The target was the ferrous iron transporter FeoA-like domain-containing protein from unclassified Elusimicrobiota, or possibly one domain of it.

Target sequence: MIISLPNLAENKTAKVIKIEGGHGIQKKLETLGIRNDVKIKKMSSSAYSGPIIVNVGQTKIAIGKGIANKIIVEVTE

Starting minibinder: MKEEIAQQLMEAYAKEIQELAKSGASKKEVLRTYKRFRKEIREQLDKREPDASPKTKEEIITIAMAFLTDYLVAN

Predicted starting complex, target first:
Amino acid sequence: MIISLPNLAENKTAKVIKIEGGHGIQKKLETLGIRNDVKIKKMSSSAYSGPIIVNVGQTKIAIGKGIANKIIVEVTE
Amino acid sequence: MKEEIAQQLMEAYAKEIQELAKSGASKKEVLRTYKRFRKEIREQLDKREPDASPKTKEEIITIAMAFLTDYLVAN
Repeated sequence: MIISLPNLAENKTAKVIKIEGGHGIQKKLETLGIRNDVKIKKMSSSAYSGPIIVNVGQTKIAIGKGIANKIIVEVTE
Repeated sequence: MKEEIAQQLMEAYAKEIQELAKSGASKKEVLRTYKRFRKEIREQLDKREPDASPKTKEEIITIAMAFLTDYLVAN
């Protein structure tokens, strides 16, 4: 199942398959460890409907919804 | 409210994160700096909002860190 990152269910792990946008956005996300074929886990969201929190390896990264919508993932089972 | 506080806390670090992005810093340096900002933002929030619940503080920190991440990616 292929979805954007905000639509990933909490505590689910997914593989990054595409980052939409230009090379600048892709490069900057790679600096944070977010690139194609990397597994990320969506953490429990806050009660506030705002940023998306993911684990990339052992690092928690908070991402705004605008940028998170550009991260396309495949849900792993 | 939470967003206003988070933005104010983030603004103290926005210039430093922008300079880091321009410098060509390694992934390791960026992640280390990112973790340091979270710790410092938490310390400032504890001083500013001592009566806020731990959950509320964590939400504000999350929003501030998301602003910093978005700022890094956009620049």

All structures here were predicted, and each sequence change was judged by a computed score rather than by experiment.

## Design 1: positions 31 and 72

Replacing L with I at position 31 and L with F at position 72 raised computed binding. Both leucines had rested against the target's L32. The binder's I31 now met T59 instead, while F72 spread across the target's K28, T31 and L32. An aromatic ring plausibly covered more of this helix surface, although the replacements were not tested separately. Both entered the baseline, the best design so far and the parent of the next.

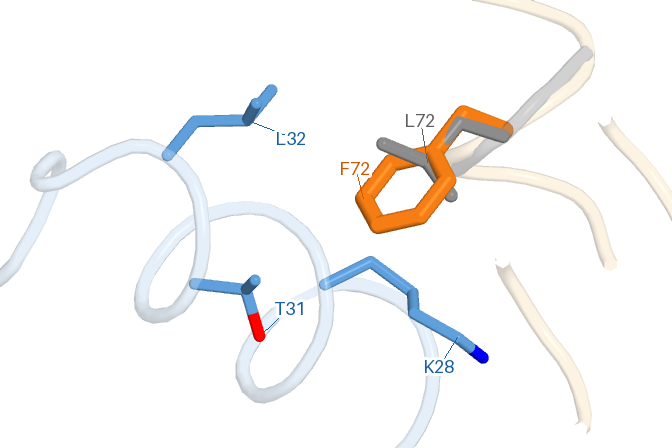
L to F at binder position 72 beside target K28, T31 and L32, with the old side chain gray, the new one orange and the target's residues blue. Throughout, dashed lines are the polar contacts of just the one model drawn; some don't hold up in repeat predictions, and the text doesn't count them.

## Design 2: positions 62 and 70

With T to M at position 62 and D to N at position 70, the design scored far below the baseline. The binder's T62 had lain against target P51 and I53, and D70 had hydrogen-bonded to the backbone of target G64. Methionine is longer than threonine, and asparagine lacks aspartate's charge. Either might have mattered, but the model found no reliable placement for this binder.

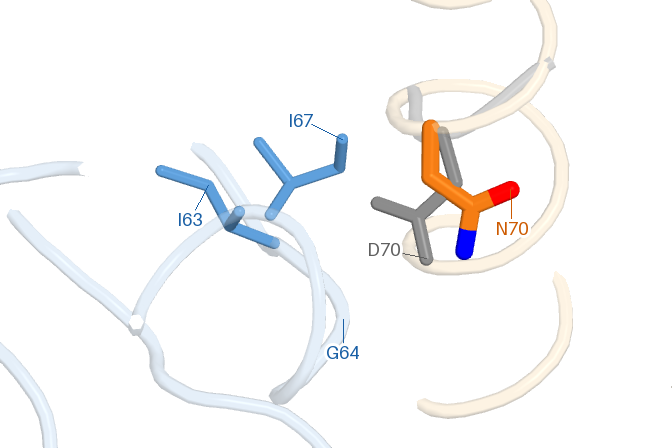
D to N at position 70 near target I63, G64 and I67, with the variant laid onto the earlier pose.

## Design 3: positions 25 and 70

A to L at position 25, together with D to L at position 70, sent computed binding sharply down. The binder's A25 had only grazed target T31. A leucine side chain cannot make D70's hydrogen bond to the target backbone, which may have contributed, though the predicted complex was too uncertain to show it.

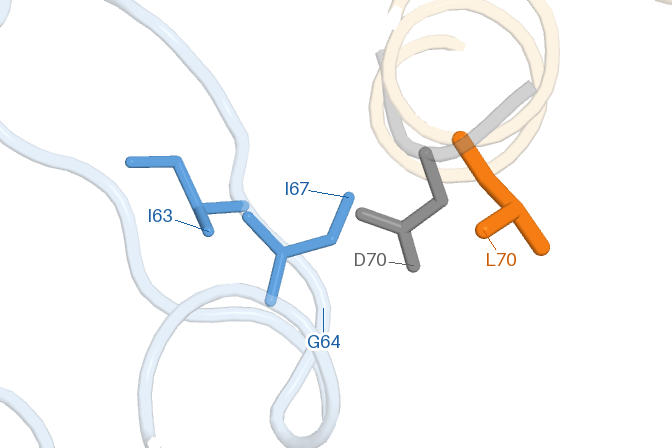
D to L at position 70, with target I63, G64 and I67.

## Design 4: positions 66 and 73

The next replacements, A to M at position 66 and V to A at position 73, were far inferior by the score. M66 kept alanine's contacts with target P51, A62 and I63 and added G64. A73, however, only brushed the hydrophobic patch that valine had filled around target I25, L29 and I67. Crowding at one site, a gap at the other, or both could explain the drop.

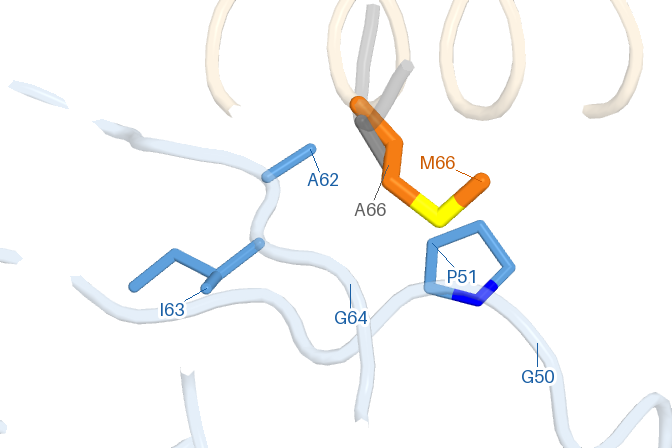
A to M at position 66 among target G50, P51, A62, I63 and G64.

## Design 5: positions 27, 69 and 75

This design combined K to E at position 27, T to R at position 69 and N to W at position 75, and scored far below the baseline. No dependable complex emerged. The binder's K27 had touched target T31, and N75 had bonded to K28 through its backbone. T69 had hydrogen-bonded to the backbone of target A62, a close approach that a long, charged arginine would probably struggle to reproduce.

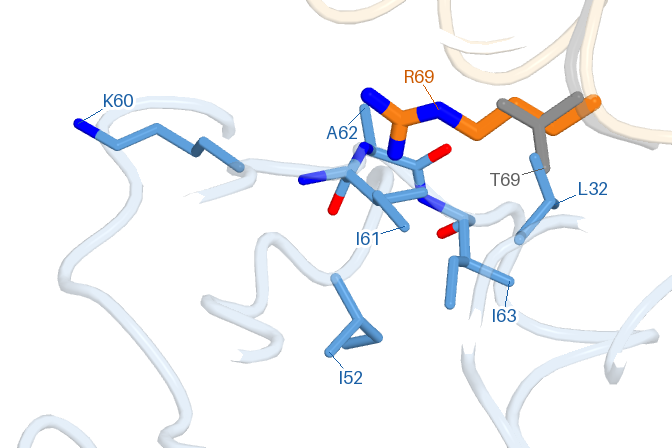
T to R at position 69, laid onto the earlier pose, with target L32, I52 and K60 through I63.

## Design 6: positions 27, 38 and 54

Computed binding went up after K to S at position 27, R to W at position 38 and P to A at position 54. S27 kept lysine's contact with target T31 and added a hydrogen bond to its backbone. W38 lay against target K60 and A62, where arginine had made no lasting contact, while A54, like the proline, made none.

The unchanged binder residue Y34 also engaged, touching target I61 and bonding to the A62 backbone. These aromatic contacts along the target's strand probably outweighed the loss of D70's contact with target I67 and the approach of binder R42 to the like-charged target K60. All three replacements were carried forward.

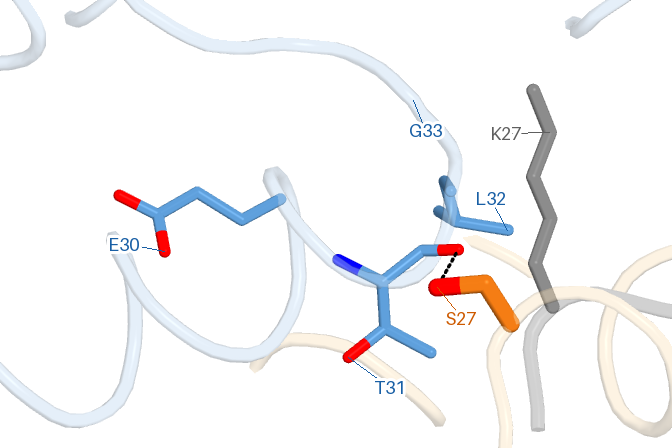
K to S at position 27 beside target E30, T31, L32 and G33.

## Design 7: positions 72 and 73

F to Y at position 72 and V to T at position 73 left the score about level. The binder nevertheless adopted a different pose: Y72 had no persistent partner, and T73 met target T59 instead of the patch around I25 and I67. Adding hydroxyl groups may have made the original greasy site less attractive. The similar score thus described another arrangement, and the baseline stayed.

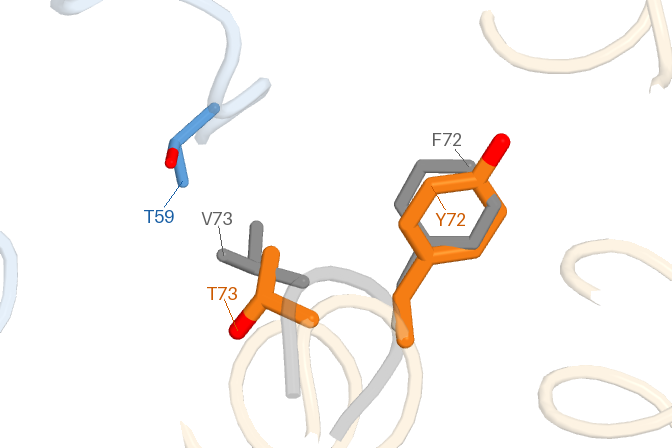
V to T at position 73 and F to Y at position 72, with target T59 and the old binder laid onto the new pose.

## Design 8: positions 17 and 58

Changing I to L at position 17 and E to D at position 58 lowered computed binding greatly. Position 17 had no stable target contact in either form. E58 had skimmed target K60, whereas D58, in an altered pose, skimmed G64 through I67. These faint contacts did not explain why such conservative replacements cost so much.

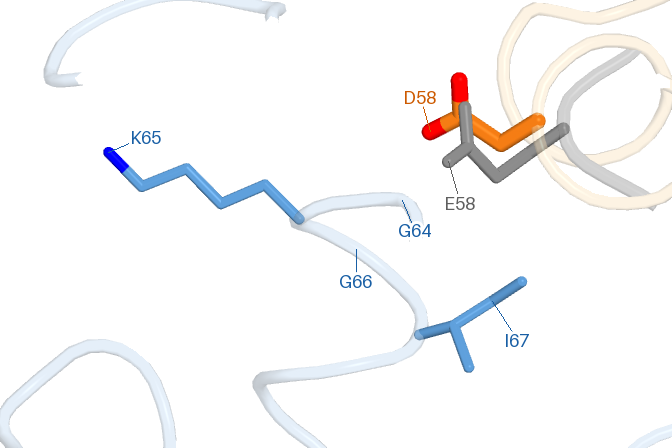
E to D at position 58 near target G64 through I67, with the old binder laid onto the new pose.

## Design 9: positions 34, 35 and 72

A design with Y to I at position 34, K to R at position 35 and F to L at position 72 was far inferior by the score. The pose shifted, taking I34 to target I53 and R35 to hydrogen bonds with S44 and S45. Gone were Y34's hold on target I61 and A62, K35's contact with T59 and F72's coverage of the helix. Removing two aromatic rings probably weakened the original arrangement.

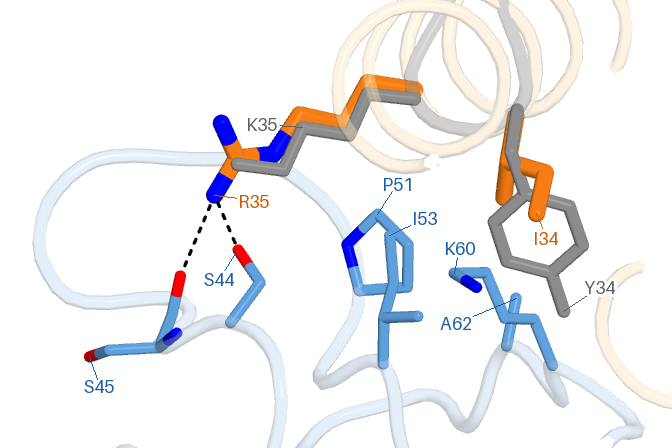
Y to I at position 34 and K to R at position 35, with target S44, S45, P51, I53, K60 and A62 and the old binder laid onto the new pose.

## Design 10: positions 34, 35 and 66

Y to R at position 34, K to M at position 35 and A to F at position 66 together scored far below the baseline. The model could not place the binder with confidence. Arginine would bring a charge to where tyrosine had met target I61, and phenylalanine would need much more room than alanine against target P51 and A62. Methionine's effect at the target T59 contact remained unknown.

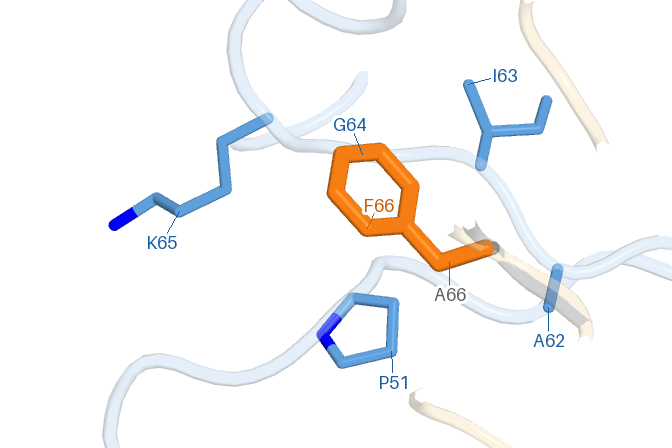
A to F at position 66, laid onto the earlier pose, with target P51 and A62 through K65.

## Design 11: positions 26, 55 and 65

After S to N at position 26, K to Y at position 55 and M to Y at position 65, computed binding fell steeply. The binder's S26 and M65 had made only glancing contact with target T31 and A62, respectively, and K55 had no regular partner. With no trustworthy pose for the variant, the contacts left the cause unexplained.

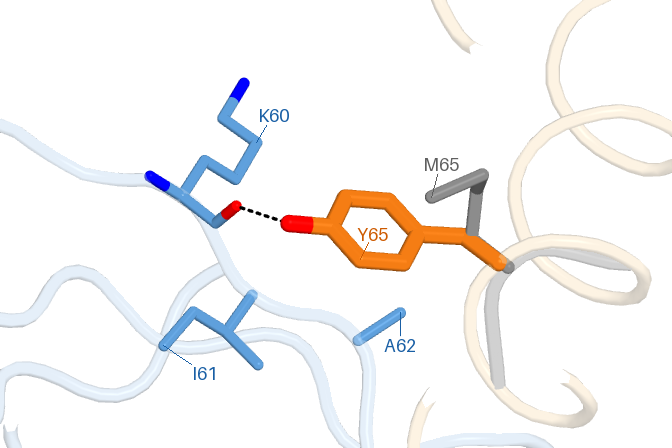
M to Y at position 65 near target K60, I61 and A62.

## Design 12: positions 30, 34 and 72

The combination of V to K at position 30, Y to D at position 34 and F to L at position 72 came out far below the baseline. Its placement was unresolved. The binder's V30 and Y34 had offered nonpolar surface to target T31 and I61, and burying charges there would likely be costly. Leucine also gave up the ring that had spanned target K28, T31 and L32.

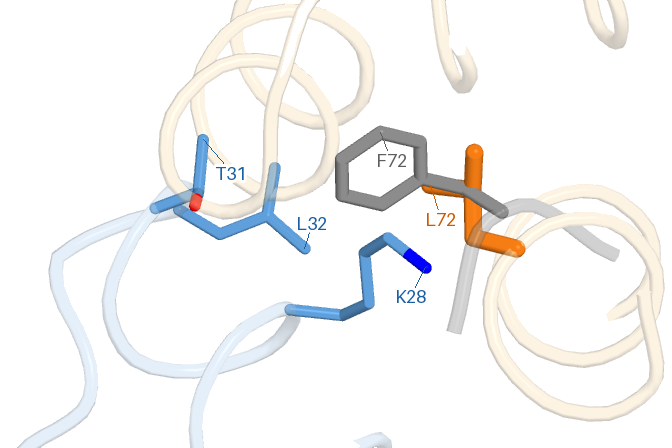
F to L at position 72, laid onto the earlier pose, with target K28, T31 and L32.

## Design 13: positions 34, 59 and 69

With Y to M at position 34, E to R at position 59 and T to I at position 69, computed binding went down. M34 lost tyrosine's contacts, and position 59 stayed peripheral. I69 nestled against target L32 and I61 but had no hydroxyl to offer. Both side-chain hydrogen bonds to the target's A62 backbone therefore vanished, and the added hydrophobic contact apparently did not compensate.

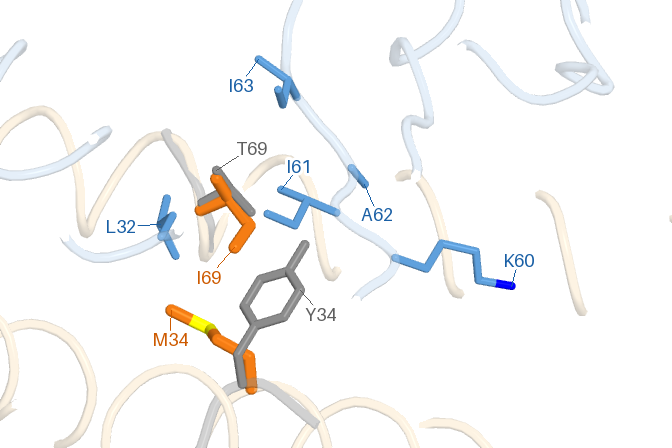
T to I at position 69 and Y to M at position 34, with target L32 and K60 through I63.

## Design 14: positions 27, 65 and 66

S to R at position 27, M to Y at position 65 and A to F at position 66 proved far inferior by the score. No convincing pose was found. Arginine removed the serine hydroxyl that had bonded to target T31, and two neighboring rings may have crowded target A62. The latter fit the earlier losses involving binder Y65 and F66, though neither was ever tested alone.

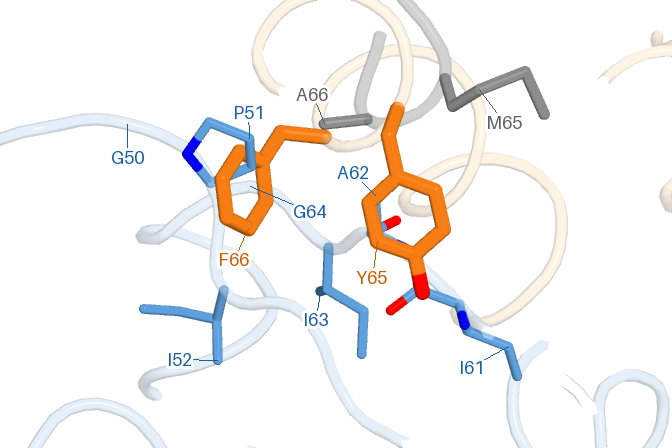
A to F at position 66 and M to Y at position 65, laid onto the earlier pose, with target G50 through I52 and I61 through G64.

## Design 15: positions 21, 62 and 74

A to D at position 21, T to I at position 62 and A to R at position 74 lifted the score above the baseline. Where alanine had scarcely reached target K28, D21 formed a salt bridge, and the binder's Q18 added a hydrogen bond to the same lysine. I62 retained threonine's contacts with target P51 and I53, and R74 gained one with I67.

The binder's I31 and Y34 also reached target L32, while N75 lost its bond to K28. Pairing that lysine with an opposite charge was a plausible source of the gain. All three replacements joined the baseline.

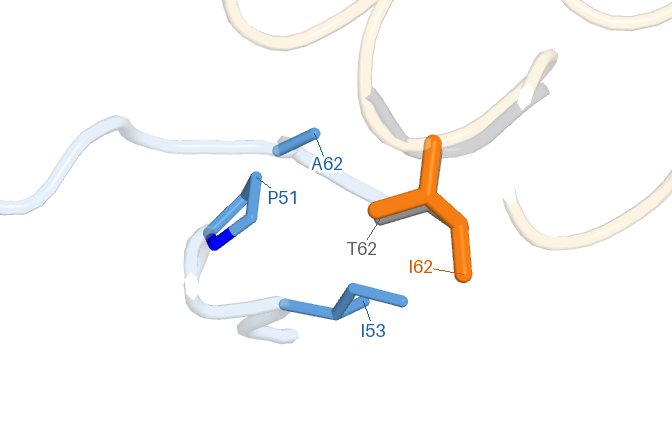
T to I at position 62 beside target P51, I53 and A62.

## Design 16: positions 12 and 59

The design carrying A to L at position 12 and E to A at position 59 was superior by the score. Position 12 had no consistent target contact before or after, and A59 gave up glutamate's faint touch on target A47 and Y48. The contacts did not account for the gain, though both new residues suit helices and might have steadied the binder. Both were kept.

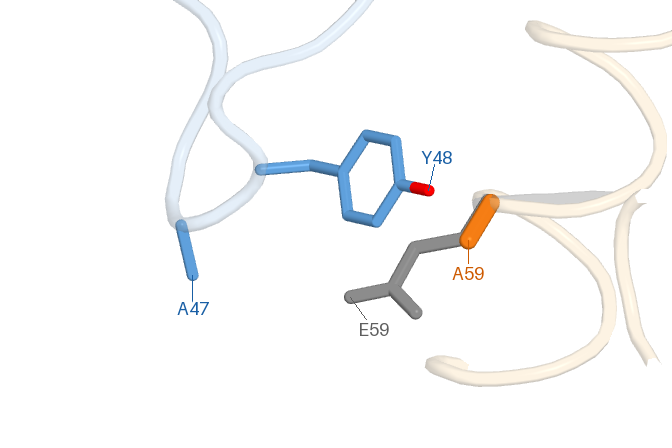
E to A at position 59 near target A47 and Y48.

## Design 17: positions 3, 73 and 74

Computed binding held roughly steady with E to R at position 3, V to I at position 73 and R to T at position 74. Position 3 remained out of contact. I73 met the same target residues as valine, I25, K28, L29 and I67, suggesting room for either branched hydrophobe. T74 only grazed target I67, so arginine's contact seemed dispensable. The baseline was unchanged.

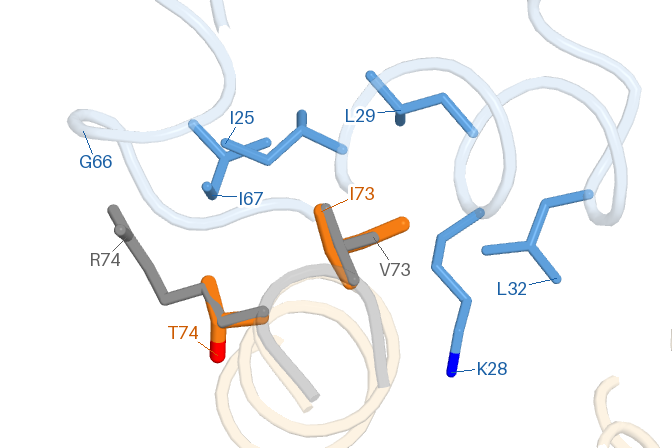
V to I at position 73 and R to T at position 74, with target I25, K28, L29, L32, G66 and I67.

## Design 18: positions 16 and 18

Replacing E with V at position 16 and Q with V at position 18 brought the score below the baseline. Neither valine engaged the target. Q18's hydrogen bond to target K28 disappeared, as did Y34's contact with target L32, despite new contacts at target I63 and I67. The missing bond may have mattered, as may valine's poor fit to a helix.

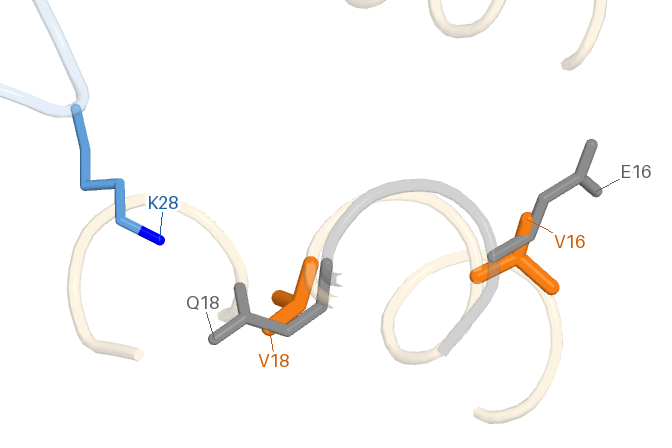
Q to V at position 18 and E to V at position 16, with target K28.

## Design 19: positions 62 and 74

I to T at position 62 and R to Q at position 74 scored about the same as the baseline. T62 still lay against target P51 and I53, and Q74 against I67. The baseline stayed. Undoing isoleucine and arginine at no evident cost pointed indirectly to D21 as the main contributor in design 15.

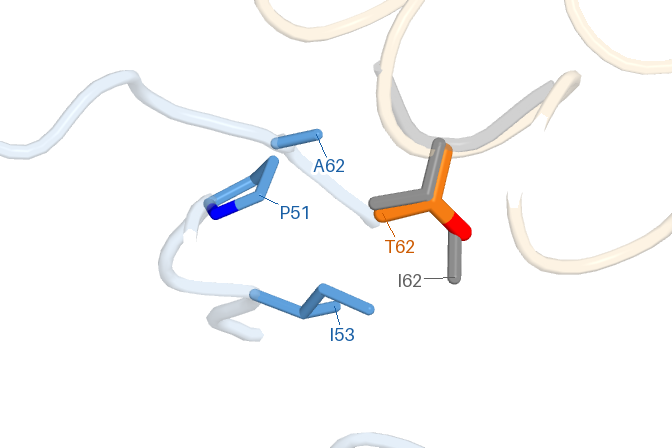
I to T at position 62 beside target P51, I53 and A62.

## What the predictions favored

Design 16 was the best overall, scoring far above the start with a confidently predicted interface. It accumulated the replacements of designs 1, 6, 15 and 16.

Final sequence: MKEEIAQQLMELYAKEIQELDKSGASSKEVIRTYKRFWKEIREQLDKREPDASAKTKEAIIIIAMAFLTDYFVRN

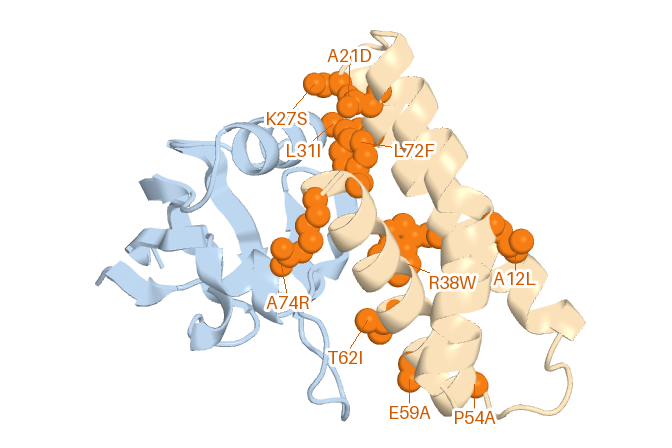
The final complex, with the target pale blue, the binder pale orange and side chains that differ from the start as orange spheres.

Because replacements came in groups, the preferences at single positions were inferences. Along the target's strand from T59 to A62, the predictions favored aromatic binder residues Y34 and W38 and the small hydroxyl side chain of T69, all three hydrogen-bonding to the target backbone in the final model. Against target P51, they favored a small A66 and a branched T or I at position 62.

On the target's helical face, they favored F72 over K28, T31 and L32, with S27, V30 and I31 close by, and V or I at position 73 against I25, L29 and I67. Target K28 was well matched by the binder's acidic D21 and polar Q18. Position 74 tolerated R, T or Q.

The predictions argued against bulky residues at binder positions 65 and 66, charges at 30, 34 and 69, shrinking 72 or 73, and giving up Y34 or T69. They also favored keeping D70: both designs that replaced it fell far, although its early bond to target G64 was not a steady feature of the final model.